Student: The target is a Rhizobium response regulator receiver domain-containing protein, possibly just one domain: MSEVAKLDGKKILIVEDEFFLAVDTAQSLEDAGAHVLGPCGNKDEALRILAEHSPSAALLDINLGDGSDFTVAEALAVRGIPFVFMTGYDLELIPPQFAGVARLQKPMRLRQIVDALETII

The starting nanobody is: QVQLQESGGGLVQAGGSLRLSCAASGRSISDYAMGWFRQAPGKEREFVAAISALEGVTYDADSVKGRFAISRDNAKNTVYLQMNSLKPEDTAVYYCAATPPSVRLTRPEEYDYWGQGTQVTVSS

Predicted starting complex, target first:
């Protein structure tokens, strides 16, 4: 059994507006056995996916758009879907209600992503 | 720190409408995620709807989707549940709940503060 098959059968939403990062992350997770929802690059598409699917967890770019809109994070919270922020900086401002949400600093390795997702699922 | 009091329950015929209110005191609800839960006799307390603290994002349980709507009025420090197209299966005690930090708002154990409940009875 592959050590990265720990996400087998899990549905993972990826919300990331950097195209190549989103595709690379999605491919890495699919190679690890996950079913990727999206990847999607904007709030409206993420909300549309959440209306039709129930992910096991999500990876959410903290700086989606201009970094001041936490609508997707709150949509995940009200749906009870756990998530991890993907961040480019340690100094990014996060509302206090998300202070306990794990962060993965870009660039991320697959093992880091899998471990973070397993911890919250 | 925050006290919650539900009102607006009662007896209503199937197909009817009712609006529940949850008045908060002690603290502003603008800092809280808010939820509605319900419990029918012999059943577990179940999630009905939630509204987020920052952006006012809402989510309704599948059993009430399209029929119920949660909303808030921060100026009145009050959360509402508009209940339309009521069915006998909606008969339950309805509870308002609040929590400041949370990322799993469909779970009753995530909520720190609870009201005492208001009875809704839907006759067929």
């Amino acid at each position: 059994m592959s050590e990265v098959a720990k996400l087998d059968g899990k549905k993972i939403l990826i919300v990331e507006d950097e195209f190549f990062l989103a595709v690379d992350t999605a491919q890495s997770l699919e190679d690890a056995g996950a079913h990727v929802l999206g990847p999607c690059g904007n709030k409206d598409e993420a909300l549309r996916i959440l209306a039709e699917h129930s992910p096991s967890a999500a990876l959410l770019d903290i700086n989606l758009g201009d970094g001041s809109d936490f609508t997707v994070a709150e949509a995940l919270a009200v749906r009870g879907i756990p998530f991890v922020f993907m961040t480019g900086y340690d100094l990014e401002l996060i509302p206090p209600q998300f202070a306990g949400v794990a962060r993965l600093q870009k660039p991320m390795r697959l093992r880091q992503i899998v471990d973070a997702l397993e911890t919250i699922i | 720190q925050v006290q919650l009091q539900e009102s607006g329950g009662g007896l209503v015929q199937a197909g009817g409408s009712l609006r529940l209110s949850c008045a908060a005191s002690g603290r502003s609800i603008s800092d809280y995620a808010m939820g509605w839960f319900r419990q029918a006799p012999g059943k577990e307390r179940e999630f009905v709807a939630a509204i987020s603290a920052l952006e006012g994002v809402t989510y309704d349980a599948d059993s009430v989707k399209g029929r119920f709507a949660i909303s808030r009025d921060n100026a009145k420090n009050t959360v509402y549940l508009q209940m339309n197209s009521l069915k006998p299966e909606d008969t339950a005690v309805y509870y308002c709940a609040a929590t400041p930090p949370s990322v799993r708002l469909t779970r009753p154990e995530e909520y720190d503060y609870w009201g005492q409940g208001t009875q809704v009875t839907v006759s067929s």

Where do they meet?

Tutor: Numbering each chain sequentially, the nanobody's CDR2 and CDR3 loops cover the target helix bearing Glu74, Ala77 and Val78, and a loop bearing Gln97 and Phe98. All structures are computed, and each effect on binding is a prediction from them, not a measurement.

Student: The first trial puts serine in place of Ala53 and isoleucine in place of Leu54. What happens?

Tutor: The modelled interaction gets much weaker, with no reliable pose. Both original CDR2 backbones hydrogen-bond to target Glu74, and branching near the backbone may disturb that. The start remains the reference, our best design so far.

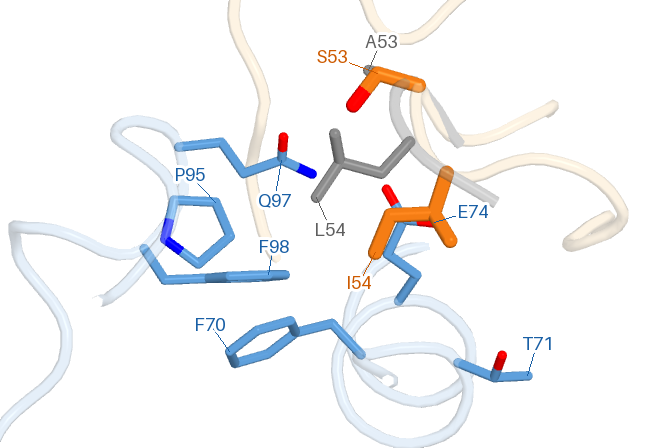
Ser53 and Ile54 overlaid on the reference near target Glu74 and Gln97, with old side chains gray, new ones orange and target residues blue. Here and below, any dashes link polar atoms that lie close in one sampled model; a bond that most other predictions lack is treated as absent in the text.

Student: What about asparagine in place of Tyr59 and valine in place of Pro101?

Tutor: The modelled interaction gets much stronger, making this the reference. Asn59 still lies against target Val78 and Arg79, and adds a hydrogen bond to the Val78 backbone. Binder Val101 only grazes target Gln97, but binder Asp31 and Ser102 gain backbone hydrogen bonds to it. Losing proline may let CDR3 settle, though either substitution could be responsible.

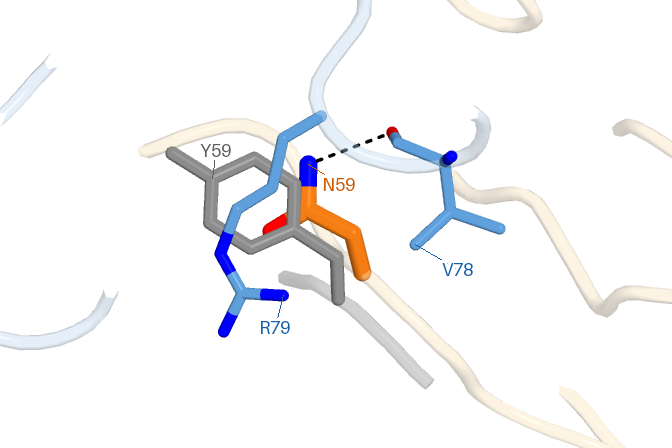
Asparagine in place of Tyr59, beside target Val78 and Arg79.

Student: Alanine in place of Asp31, and tyrosine in place of Thr106?

Tutor: They greatly weaken the modelled interaction. Ala31 keeps the backbone bond to target Gln97. However, Tyr106 touches target Gly80 without threonine's Arg79 contact, and binder Ala50 leaves target Val78, suggesting the ring displaces this edge.

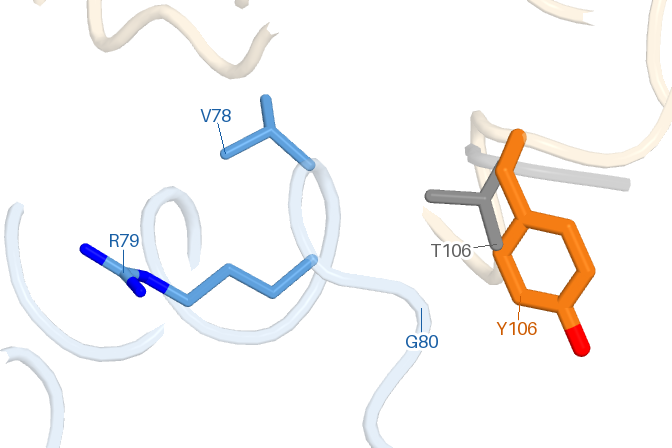
Tyrosine in place of Thr106, near target Arg79 and Gly80.

Student: Glycine in place of Asp31, isoleucine in place of Ala50, tyrosine in place of Ser102 and leucine in place of Arg104?

Tutor: The modelled interaction gets stronger, and all four enter the reference. Tyr102 keeps serine's contacts with target Gln97 and Phe98, while reaching Ala77 and hydrogen-bonding to Glu74. Leu104 trades arginine's hold on target Ile120 for the nonpolar stretch of Gly80, Ile81 and Pro82. Gly31 and Ile50 preserve existing contacts. Bridging helix and loop plausibly helps, but no substitution is isolated.

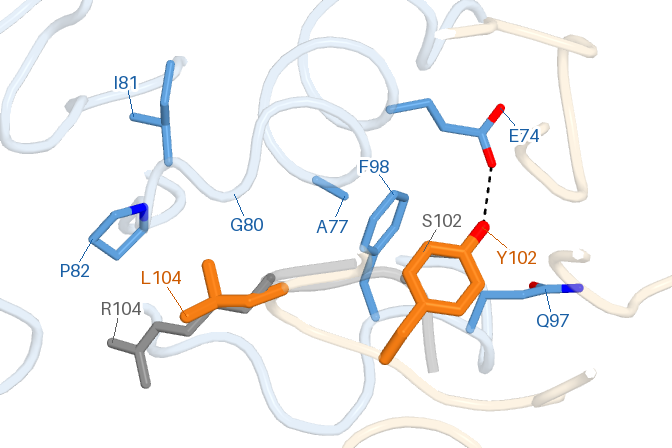
Tyr102 and Leu104 with target Glu74, Pro82, Gln97 and Phe98.

Student: Phenylalanine in place of Tyr102, with isoleucine in place of Leu105?

Tutor: The modelled interaction is far weaker, and placement becomes uncertain. Phenylalanine lacks the hydroxyl that bonds to target Glu74, while isoleucine may upset Leu105's backbone hydrogen bond with target Ala77.

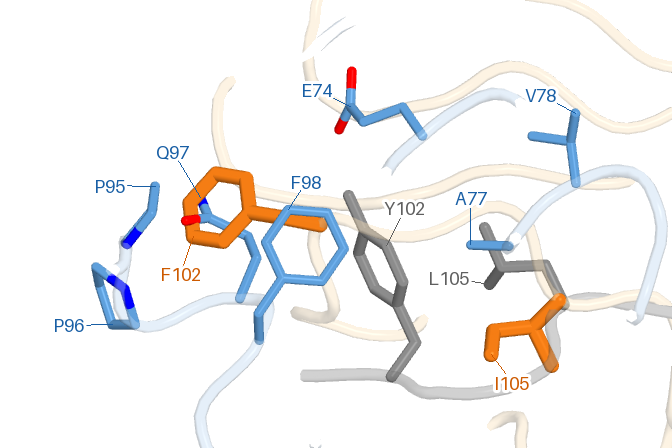
Phe102 and Ile105 overlaid on the reference near target Glu74 and Ala77.

Student: Tyrosine in place of both Ser52 and Leu54?

Tutor: That leaves a much weaker modelled interaction and no trustworthy pose. Ser52 hydrogen-bonds to target Glu74, and Leu54 nestles among target Phe70, Pro95 and Phe98. Two large rings probably crowd this space.

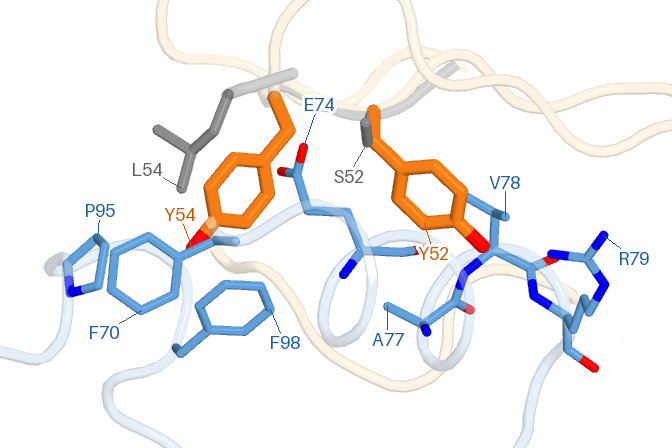
Tyr52 and Tyr54 overlaid on the reference near target Phe70, Glu74 and Phe98.

Student: Leucine in place of Ile50, and arginine in place of Ser52?

Tutor: The modelled interaction weakens sharply, without a dependable pose. Arginine complements target Glu74 in charge, but may not fit where serine does. Leucine might also alter Ile50's fit against target Val78.

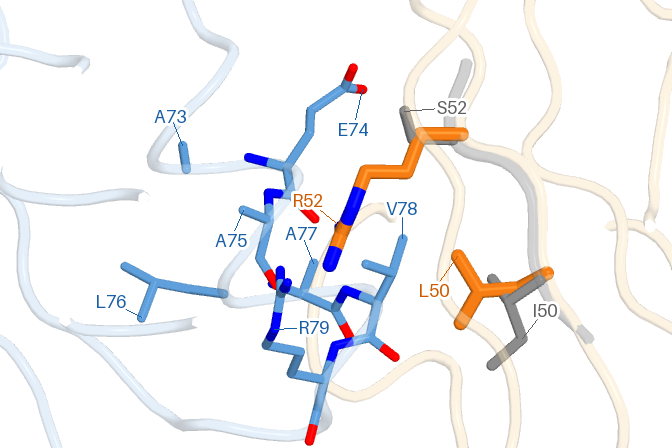
Leu50 and Arg52 overlaid on the reference near target Glu74 and Val78.

Student: Valine in place of Tyr102, and phenylalanine in place of Leu105?

Tutor: A far weaker modelled interaction results, its geometry uncertain. Valine cannot supply tyrosine's hydrogen bond to target Glu74, and phenylalanine may be too broad for leucine's seat on target Ala77 and Val78.

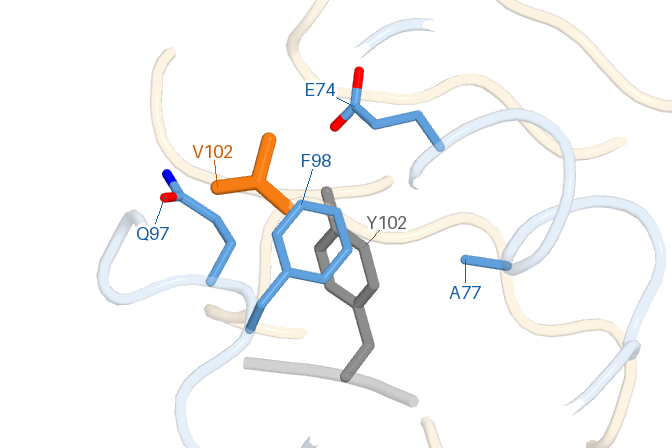
Val102 overlaid on the reference near target Glu74 and Phe98.

Student: Serine in place of Tyr102, and glycine in place of Leu105?

Tutor: The modelled interaction becomes much weaker, with no convincing placement. An earlier reference accommodates Ser102, so suspicion falls on glycine, which removes the side chain covering target Ala77 and Val78. Losing tyrosine could contribute too.

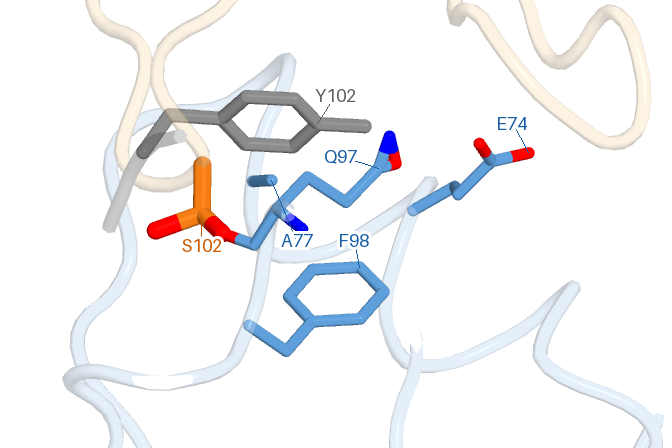
Serine in place of Tyr102, with target Glu74, Ala77, Gln97 and Phe98.

Student: Glutamine in place of Leu54, serine in place of Glu55, arginine in place of Pro100 and histidine in place of Val103?

Tutor: Together they make the modelled interaction much weaker. Ser55 removes a like-charge pairing with target Asp69 and hydrogen-bonds to target Thr71 and Glu74. But Gln54 gives up leucine's nonpolar contacts, His103 loses valine's contacts with target Gly100 and Val101, and Arg100, like proline, only brushes target Gln97. Lost packing seems to outweigh the new bonds.

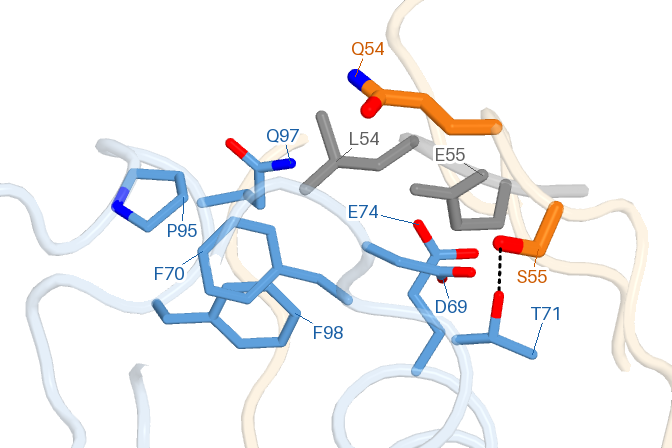
Gln54 and Ser55 with target Asp69, Phe70, Thr71 and Glu74.

Student: Valine in place of Glu55, and histidine in place of Tyr102?

Tutor: The modelled interaction gets far weaker, and the pose is unresolved. Valine cannot make a side-chain hydrogen bond to replace Glu55's link with the target Phe70 backbone, and histidine may fall short of target Glu74.

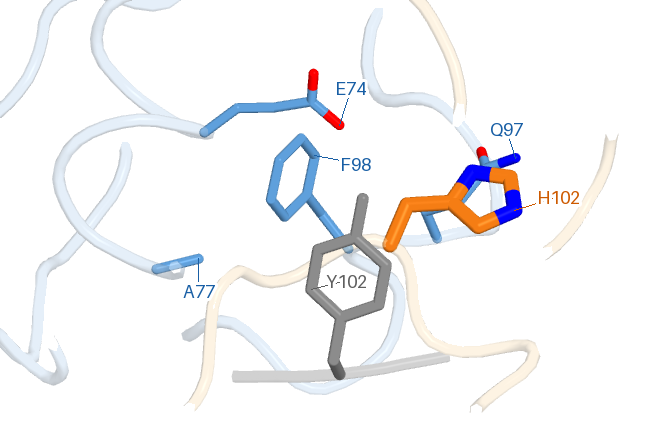
His102 overlaid on the reference near target Glu74 and Gln97.

Student: Lysine in place of Ser52, valine in place of Leu104, and tyrosine in place of both Pro100 and Leu105?

Tutor: This greatly weakens the modelled interaction, leaving no credible pose. Lysine may crowd target Glu74, as arginine might, and the leucines' contacts from target Ala77 to Pro82 are at risk. The cause cannot be pinned down.

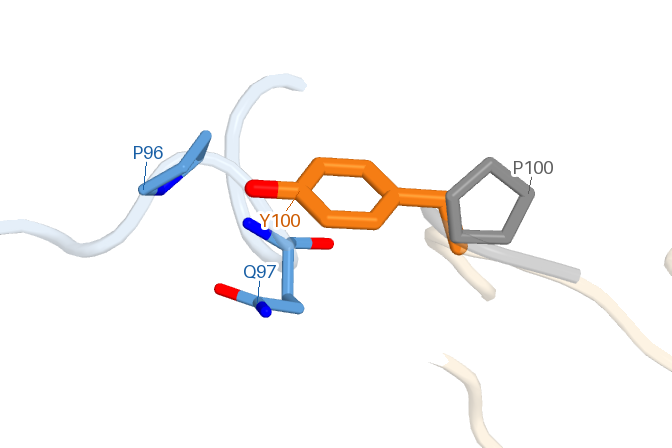
Binder Tyr100 overlaid on the reference near target Pro96 and Gln97.

Student: Glutamine in place of Tyr102, and methionine in place of Leu105?

Tutor: The modelled interaction is much weaker, with placement in doubt. Glutamine can hydrogen-bond and methionine is nonpolar, but these flexible chains may not reproduce the original shapes against target Phe98 and Val78.

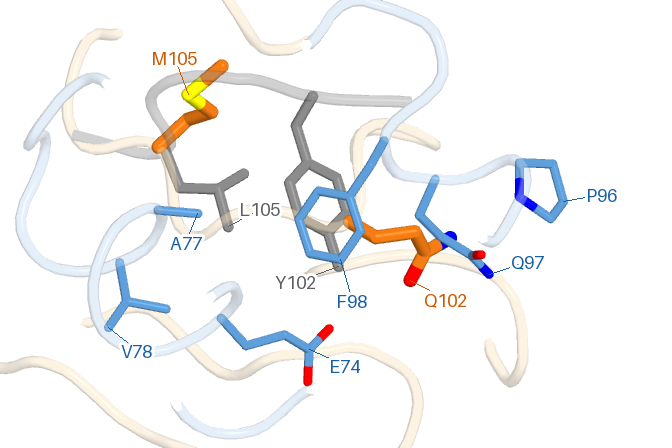
Gln102 and Met105 overlaid on the reference near target Val78 and Phe98.

Student: Glutamine in place of Gly31, glycine in place of Leu54, alanine in place of Thr58 and arginine in place of Tyr102?

Tutor: The modelled interaction ends up far weaker, lacking a reliable pose. Gly31 contacts the target through its backbone and Thr58 hardly at all, so losing the leucine and tyrosine against target Phe98 is the likelier cause.

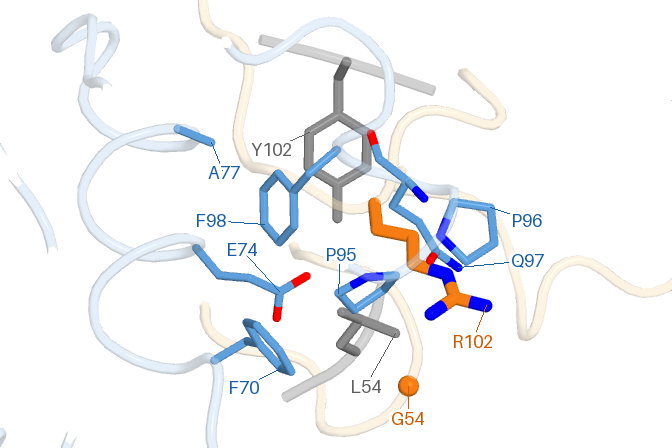
Gly54 and Arg102 overlaid on the reference near target Glu74 and Phe98.

Student: Leucine in place of Ile50, phenylalanine in place of Leu54, glutamine in place of Thr58 and glycine in place of Asn59?

Tutor: They yield a much weaker modelled interaction and an uncertain pose. Glycine removes the side chain bonding to target Val78, and phenylalanine, though nonpolar, may overfill leucine's space beside target Phe70.

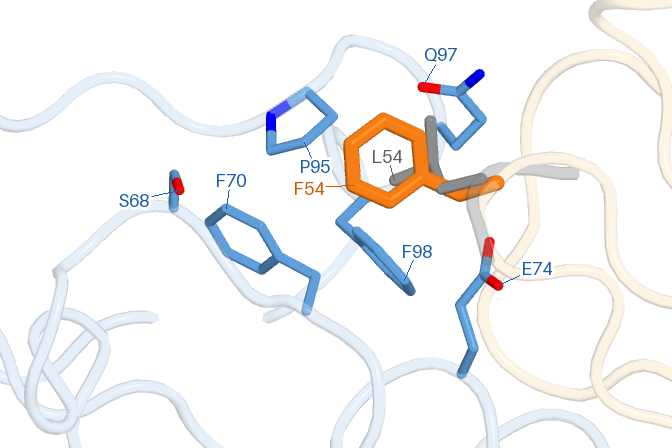
Phenylalanine in place of Leu54, with target Phe70, Pro95 and Phe98.

Student: Aspartate in place of Glu55, and tyrosine in place of Val103?

Tutor: The modelled interaction weakens greatly. The shorter Asp55 hydrogen-bonds to target Thr71 instead of Phe70, and sits near both Asp69 and Glu74, which probably repel it. Tyr103 gains target Pro82 and Phe83 but leaves Gly100. Binder Gly31 and Ala53 also lose their backbone bonds.

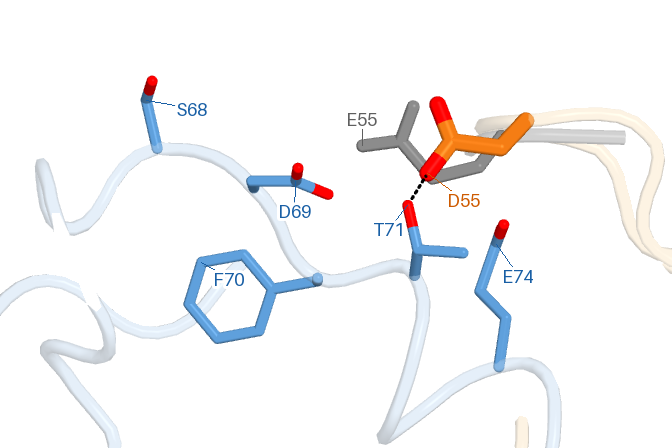
Aspartate in place of Glu55, near target Asp69, Thr71 and Glu74.

Student: Isoleucine in place of Leu104, and tyrosine in place of Leu105?

Tutor: The modelled interaction gets far weaker. Ile104 keeps only target Gly80, losing Ile81 and Pro82. Tyr105 still covers target Ala77 and Val78 but loses the backbone hydrogen bond, and binder Thr106 loses its contacts, suggesting CDR3 lifts away.

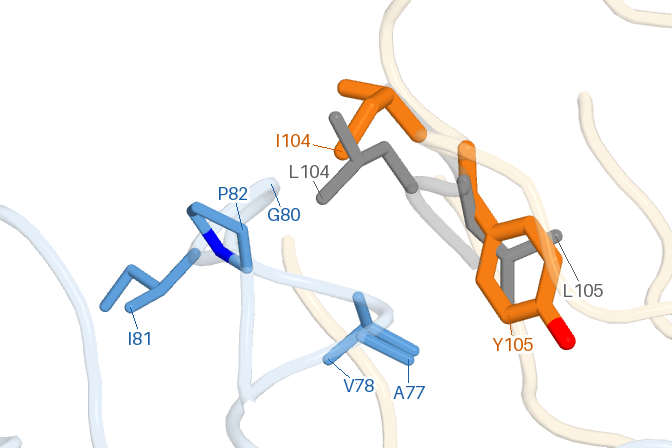
Ile104 and Tyr105 with target Ala77, Val78, Gly80 and Pro82.

Student: Which design comes out best?

Tutor: The fourth trial's, carrying Gly31, Ile50, Asn59, Val101, Tyr102 and Leu104. Its modelled interaction is far stronger than the start's, with a confidently predicted interface: QVQLQESGGGLVQAGGSLRLSCAASGRSISGYAMGWFRQAPGKEREFVAIISALEGVTNDADSVKGRFAISRDNAKNTVYLQMNSLKPEDTAVYYCAATPVYVLLTRPEEYDYWGQGTQVTVSS

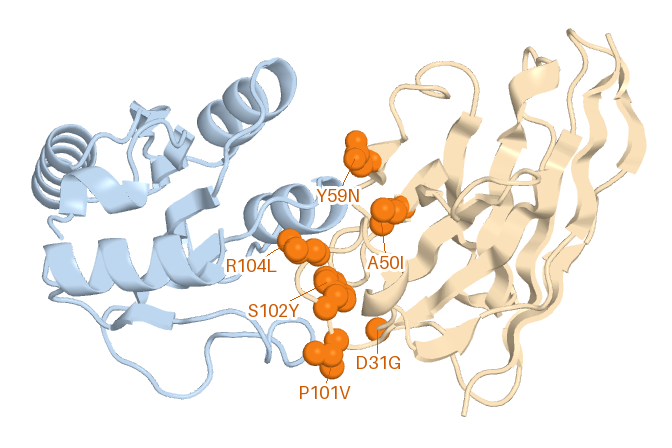
The final complex, target pale blue and binder pale orange, with changed side chains as orange spheres.

Student: What does this target want from a binder?

Tutor: The predictions favor surrounding target Glu74 with hydrogen bonds from a small Ser52, the backbone of binder residues 53 to 55, and Tyr102, which also reaches target Gln97 and Phe98. They favor leucines at binder positions 54, 104 and 105 for nonpolar packing, and Asn59 for bonding to the target Val78 backbone.

They disfavor bulk at binder positions 52 and 106, shortening the acid at 55, and replacing Val103, Tyr102 or those leucines, even conservatively. Since every trial combines substitutions, each single-position preference remains an inference.